Side-chain swaps in a minibinder against a bacterial HIT domain-containing protein

The binder covers a patch of this bacterial HIT domain-containing protein formed by an N-terminal strand and loop, the C-terminal helical region and the tail beyond it. The binder has 71 residues, arranged as two helices joined by a loop. All structures here are computed, as is every verdict on whether a swap helps, hurts or preserves binding; nothing is measured.

Target sequence: MPSFSLDPRLAADCHLLAELELSQLLLMNNALLPWYILVPRVSCDELYQLTPEQQKLLFEEINQISLFIKADENIDKLNTATIGNIVRQMHIHILGRKSSDPWWPGTVWGTKQRRPYNQTELNEIKRRLILELPKTIEILQPTAKA

Starting binder: GTEELRAMLQRLEELRRETLAEQRRKARMPPGQVIEKGMTPAERRRIVDFQIRVAQELIAENEAAEAAAAQ

Structure prediction before any mutation:
């Protein structure tokens, strides 16, 4: 298997929150909205090139992060997108949008308004993630010895 | 709180031990009998080790903040 390395531009712009079954989970360093990124540990750069099993895993991970974001009842809509014109490594954006956010009803792509997270905010997100993604922990359970 | 994080850390360490046990069982099997479907034990351990590190870091930050407040 080729080794996986996160694109340096994603690493510079984001906080690494977790390792999931297929992907690394990143948080874009912009506290103005919940902005998560899944980076599958694959060498291909287009979704159609994933194997059927990888496509299933990726969608399951998208669903997990979507539910995590929507657990905040103040989120009106999710935006889910993959673009890749600058960073070609496959990565999927999942954003929580509010009708009150500064970009509504438009998209955030190409905008420059941002605020970095402080450490207290990051720690709370990390704590929520550990406590609220129990399915990921359950999936990681070793096969029970019989 | 710190108590919740310690409980989660204990659960993660249990998962790590179980993953090592699975890895050892598969190492004792003849090569033709090892079926690797889905995530391997080594891949699972990478994920669990990351979460252990996060939980430990959060606990350490809580304890450092408590120590600073006591001074």
């Amino acid at each position: 298997m080729p080794s996986f390395s996160l694109d340096p531009r994603l690493a510079a712009d984001c906080h690494l929150l977790a390792e999931l079954e297929l992907s690394q989970l990143l948080l874009m360093n912009n506290a103005l909205l919940p902005w998560y990124i899944l980076v599958p540990r694959v060498s291909c750069d287009e979704l159609y090139q994933l194997t059927p099993e990888q496509q299933k895993l990726l969608f399951e991970e998208i669903n997990q992060i979507s539910l995590f974001i929507k657990a905040d009842e103040n989120i009106d809509k999710l935006n889910t997108a993959t673009i890749g014109n600058i960073v070609r490594q496959m990565h999927i954006h999942i954003l929580g949008r509010k009708s009150s956010d500064p970009w509504w009803p438009g998209t955030v792509w190409g905008t420059k308004q941002r605020r970095p997270y402080n450490q207290t905010e990051l720690n709370e997100i990390k704590r929520r993630l550990i406590l609220e993604l129990p399915k990921t922990i359950e999936i990681l359970q070793p096969t029970a010895k019989a | 709180g710190t108590e919740e994080l310690r409980a989660m850390l204990q659960r993660l360490e249990e998962l790590r031990r179980e993953t090592l046990a699975e890895q050892r069982r598969k190492a004792r099997m003849p090569p033709g009998q090892v079926i690797e479907k889905g995530m391997t034990p080594a891949e699972r351990r990478r994920i669990v080790d990351f979460q252990i590190r996060v939980a430990q870091e959060l606990i350490a930050e809580n304890e450092a903040a408590e120590a600073a407040a006591a001074q």

Each mutant is built on and compared with the parent sequence, meaning the best design so far.

The first mutant combines R44K and N62D in helix 2. Binder Arg44 rests on target Leu140 and hydrogen-bonds to its backbone, while Asn62 grazes target Arg127. Carrying both swaps, the binder is predicted to bind better, and it becomes the parent sequence. Lys44 keeps the packing without the hydrogen bond, and Asp62 forms a salt bridge with Arg127. That charge pairing may help, but neither swap is tested alone.

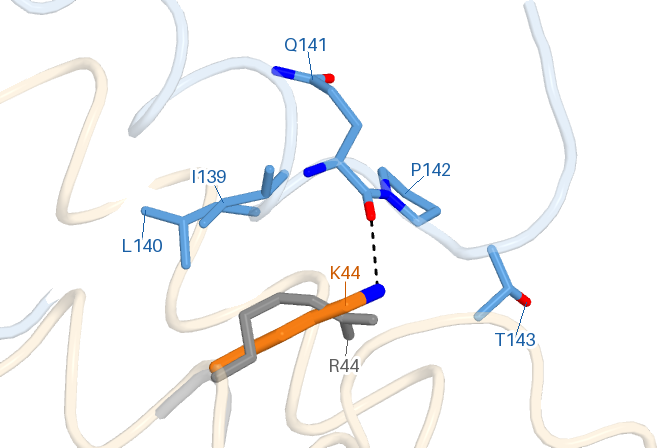
R44K beside target Leu140 and Gln141, with the old side chain gray, the new one orange and target residues blue. Throughout, dashed lines are the polar contacts of just the one model drawn; a bond that most other predictions lack is treated as absent in the text.

L5E and F50I replace a leucine lying against target Arg127 and a phenylalanine spanning the target strand from Leu16 to Glu19. This mutant is modelled as a far worse binder than the parent sequence and is dropped. No reliable pose emerges. Isoleucine plausibly cannot cover the strand as the ring does, though Glu5 may contribute.

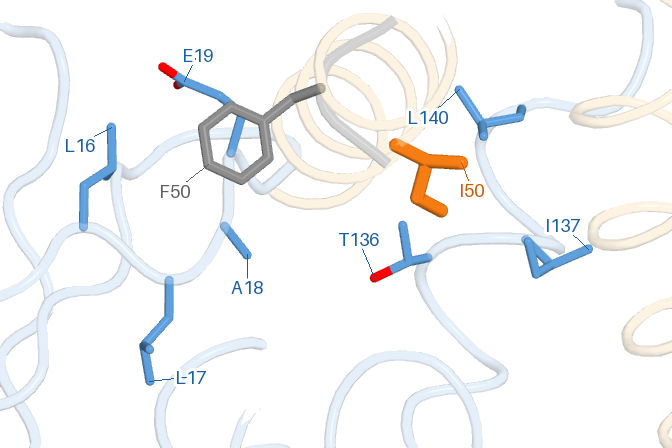
F50I overlaid on the parent pose, near target Leu16 to Glu19.

L58E and D62W change the leucine nestled against target Asn123, Lys126 and Arg127, and the aspartate paired with Arg127. These swaps are expected to leave the binder holding much less tightly, so neither stays. Its placement becomes uncertain, perhaps because nonpolar packing and a charge pair disappear together.

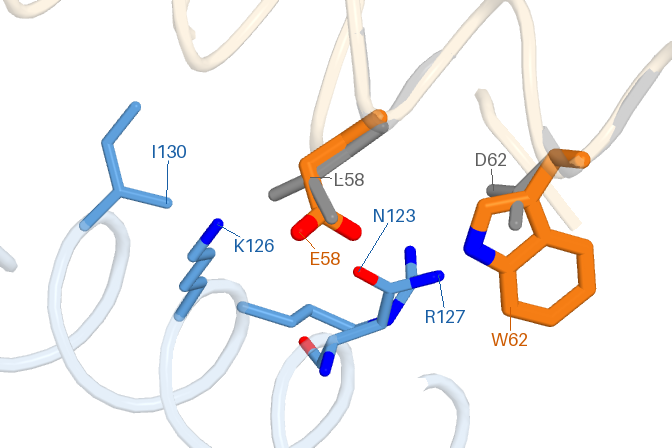
L58E and D62W overlaid on the parent pose, with target Asn123, Lys126 and Arg127.

L12A and L15V trim helix 1, where Leu12 brushes target Ile130, Ile137 and Leu140, and Leu15 sits on the latter two. With both swaps, predicted binding is about the same, and the parent sequence stays. Both smaller residues reach only Leu140. That target leucine gains contact with binder Met8 and Arg11 while losing helix 2, so the changes may cancel.

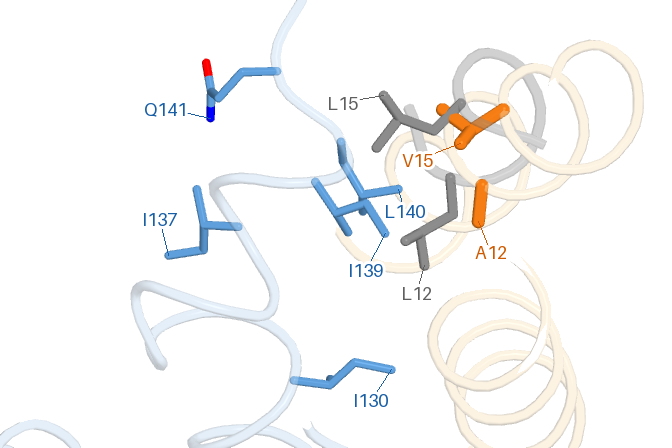
L12A and L15V facing target Ile130, Ile137 and Leu140.

A55E and D62E alter an alanine just touching target Ile130 and the aspartate bridging to target Arg127. Against this target, the mutant is a far poorer binder by prediction and is set aside. It has no dependable pose. My guess is that Glu55 crowds a charge against nonpolar Ile130, though the longer Glu62 could also matter.

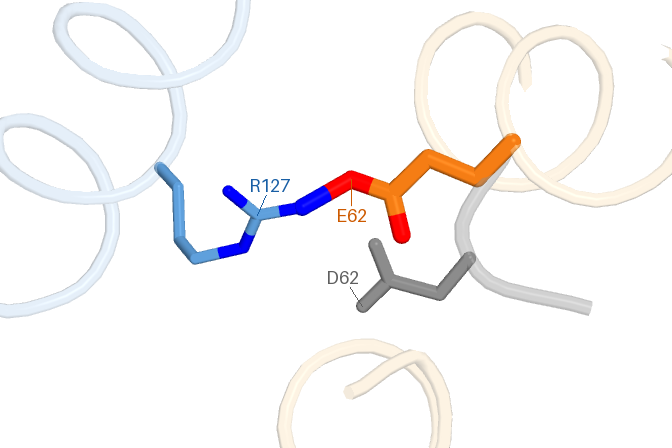
D62E beside target Arg127.

T19K and E22P change helix 1 residues with no consistent target contact. The pair probably leaves binding far weaker, according to the prediction, and is discarded. There is no trustworthy pose to inspect, but proline lacks the backbone NH that helical hydrogen bonding needs, making it the likelier culprit.

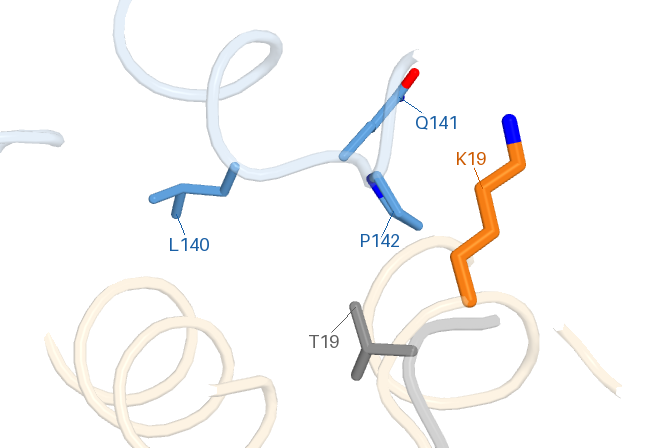
T19K near target Leu140, Gln141 and Pro142.

L58P alone replaces the leucine that meets target Asn123, Lys126 and Arg127. Carrying it, the binder is predicted to bind far worse, so Leu58 stays. The model cannot place this mutant confidently. Proline likely both removes leucine's packing and distorts helix 2.

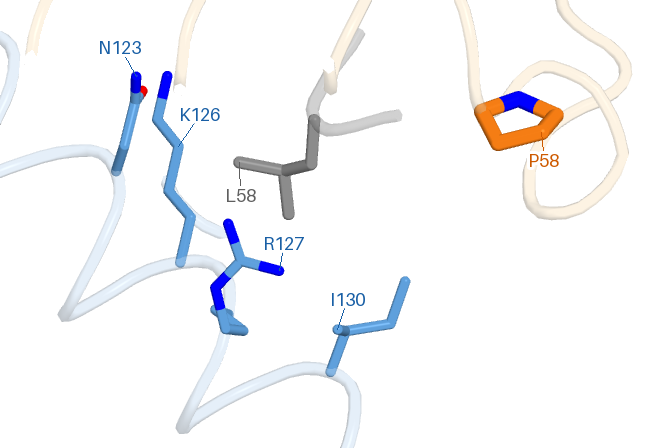
L58P overlaid on the parent pose, with target Asn123, Lys126 and Arg127.

V54T changes a valine that skims target Leu17 and Lys126. This mutant is computed to be a better binder and becomes the parent sequence. Thr54 settles against target Lys126 and Ile130. Threonine keeps valine's compact, branched shape while adding a hydroxyl, which may suit a spot between charged and nonpolar neighbours.

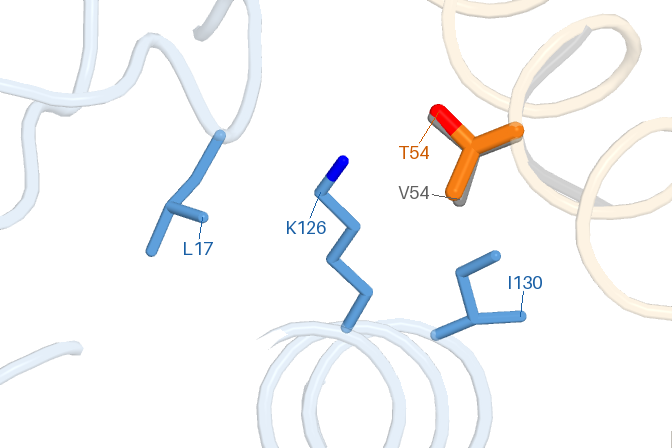
V54T among target Leu17, Lys126 and Ile130.

G1N and E18D alter the terminal glycine, which grazes target Arg127, and a glutamate resting on target Pro142. The swaps are expected to leave binding about as tight, and they are not carried forward. Asn1 and Asp18 make the same contacts as before, which probably explains the tie.

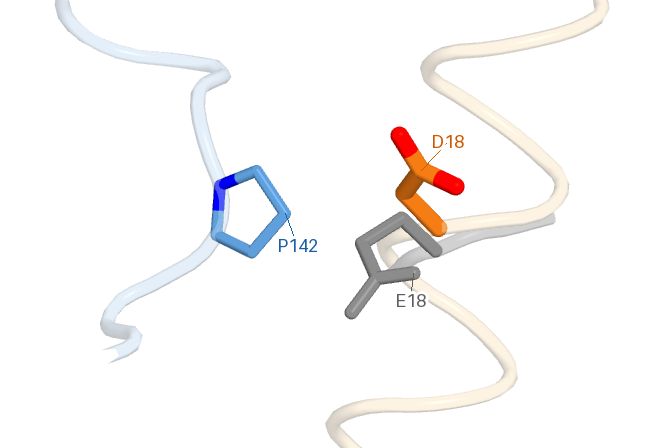
E18D beside target Pro142.

M39N and Q51I replace a loop methionine lying on target Glu21 and Ile139, and a helix 2 glutamine lightly touching target Ile130 and Thr136. With these swaps, predicted binding is far worse, and the parent sequence stands. Asn39 makes a backbone hydrogen bond with Glu21 but loses Ile139, while Ile51 packs against Ile130. The pose shifts, taking binder Met8 and Leu15 off target Ile137, which may outweigh the new contacts.

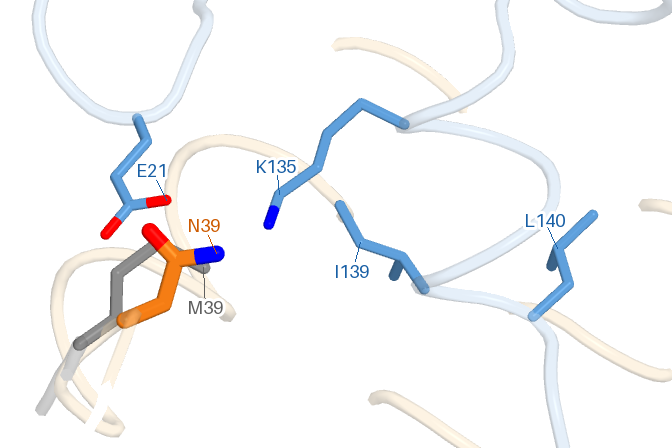
M39N near target Glu21 and Ile139.

T19I and G32S change a helix 1 threonine just reaching target Leu140 and a loop glycine with no steady partner. The mutant is modelled as a better binder, and both swaps are kept. Ile19 presses against Leu140, while Ser32 still makes no lasting contact. Added hydrophobic packing is the natural explanation, although an effect of serine on the loop cannot be excluded.

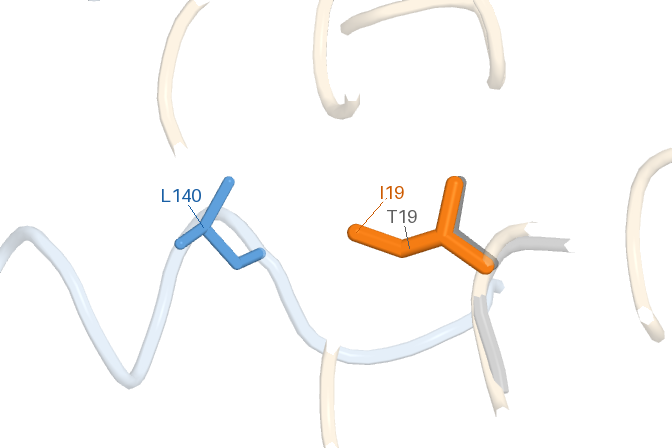
T19I beside target Leu140.

L5W and T54W replace the leucine on target Arg127 and the threonine on target Lys126 and Ile130. They are expected to leave the binder attached far less tightly, and both are dropped. No convincing pose is found. Tryptophan may be too bulky where valine and threonine fit, but Trp5 could share the blame.

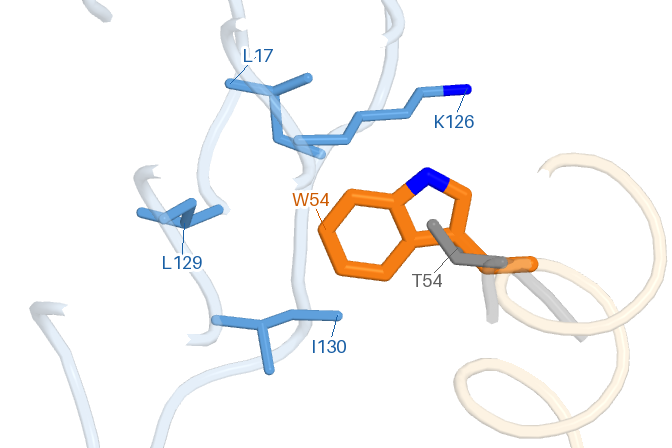
T54W among target Leu17, Lys126, Leu129 and Ile130.

E18G and E61A remove glutamates that lean on target Pro142 and hydrogen-bond to target Asn123, respectively. Carrying both, the binder is predicted to bind better and becomes the parent sequence. Gly18 and Ala61 hardly touch those partners, so their own contacts do not explain the gain. It may come from the target's tail, where binder Leu15 now meets Gln141, and binder Glu22 and Arg25 engage Thr143.

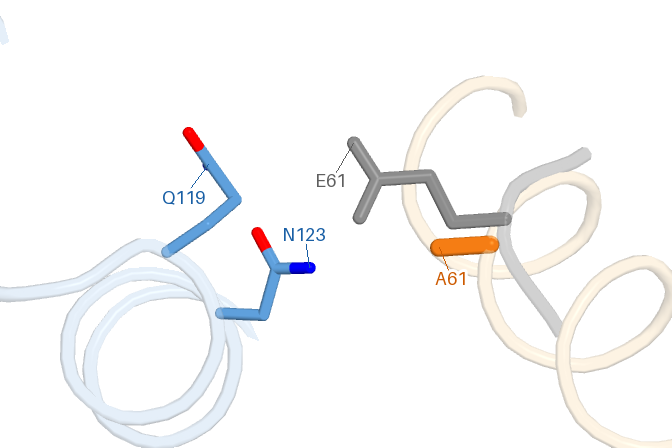
E61A near target Gln119 and Asn123.

K44M and F50H change the lysine that lies on target Leu140 and hydrogen-bonds to the Gln141 backbone, plus the phenylalanine covering the target strand. This mutant is computed to be a far worse binder and is discarded. Met44 keeps the packing but loses the hydrogen bond, and His50 reaches only target Leu16 and Glu19. Binder Ile19 and Glu22 also lose contacts, suggesting a looser fit at both strand and tail.

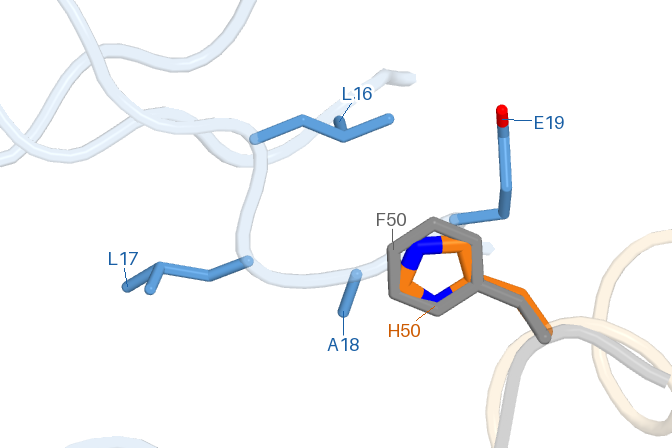
F50H against target Leu16 to Glu19.

K44W and Q51A replace that same lysine and the glutamine brushing target Ile130 and Thr136. The expected result is much looser binding, so neither is kept. Trp44 spreads over target Ile139, Leu140 and Gln141 without the hydrogen bond, and Ala51 only grazes Ile130. Binder Ile19 loses target Leu140 and binder Glu22 loses tail contacts, perhaps because the large ring displaces the tail.

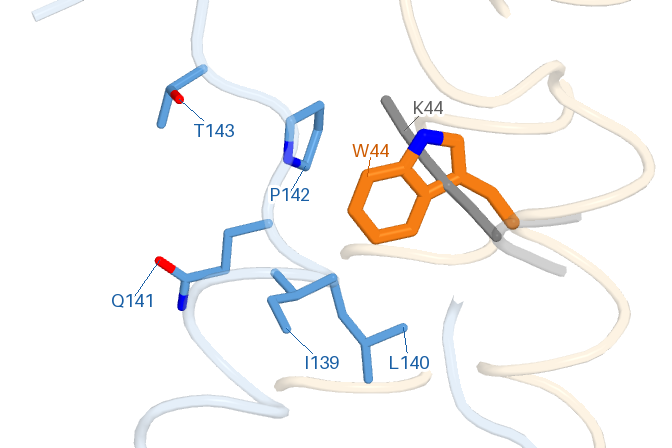
K44W beside target Ile139 to Thr143.

D62A removes the aspartate paired with target Arg127. With this swap, the binder is predicted to bind like the parent sequence, which retains Asp62. Ala62 has no stable contact, but binder Glu4 picks up a salt bridge to Arg127, possibly compensating.

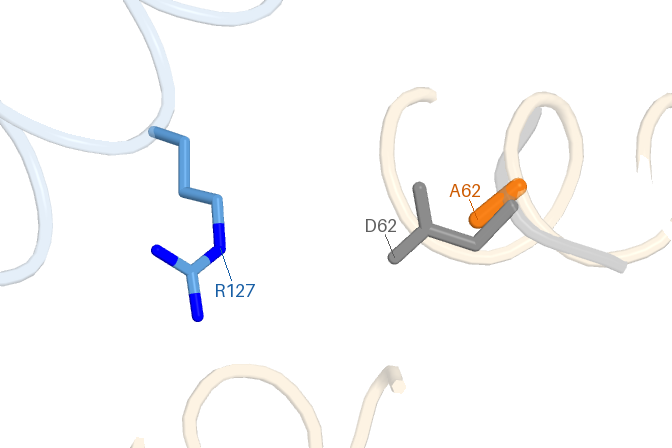
D62A beside target Arg127.

The best design overall carries E18G, T19I, G32S, R44K, V54T, E61A and N62D. It is predicted to bind far better than the start, with a confidently modelled interface.

Final binder: GTEELRAMLQRLEELRRGILAEQRRKARMPPSQVIEKGMTPAEKRRIVDFQIRTAQELIAADEAAEAAAAQ

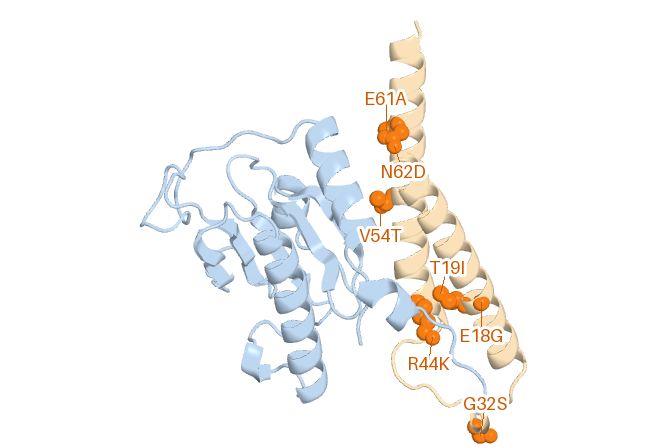
The whole final complex, with the target pale blue, the binder pale orange and side chains that differ from the start as orange spheres.

For this target, the predictions favor a largely hydrophobic binding face: Phe50 across the target strand, Leu58 against target Asn123, Lys126 and Arg127, and Leu15, Ile19, Ile47 and Val48 around target Leu140. Binder Leu5 and Met8 add packing on the target helix, and Met39 reaches target Glu21 and Ile139. Binder positions 8, 47 and 48 are never varied, so their role rests on modelled contacts alone.

Among polar binder residues, the predictions favor compact threonine at 54, with Lys44, Glu22 and Arg25 hydrogen-bonding to the backbone of the target's tail. An acid near target Arg127 looks suitable but need not sit at 62. They disfavor proline within the helices and, with less certainty because the swaps come in pairs, smaller residues at 50, tryptophan at 44 or 54, glutamate at 55 or 58, and asparagine at 39.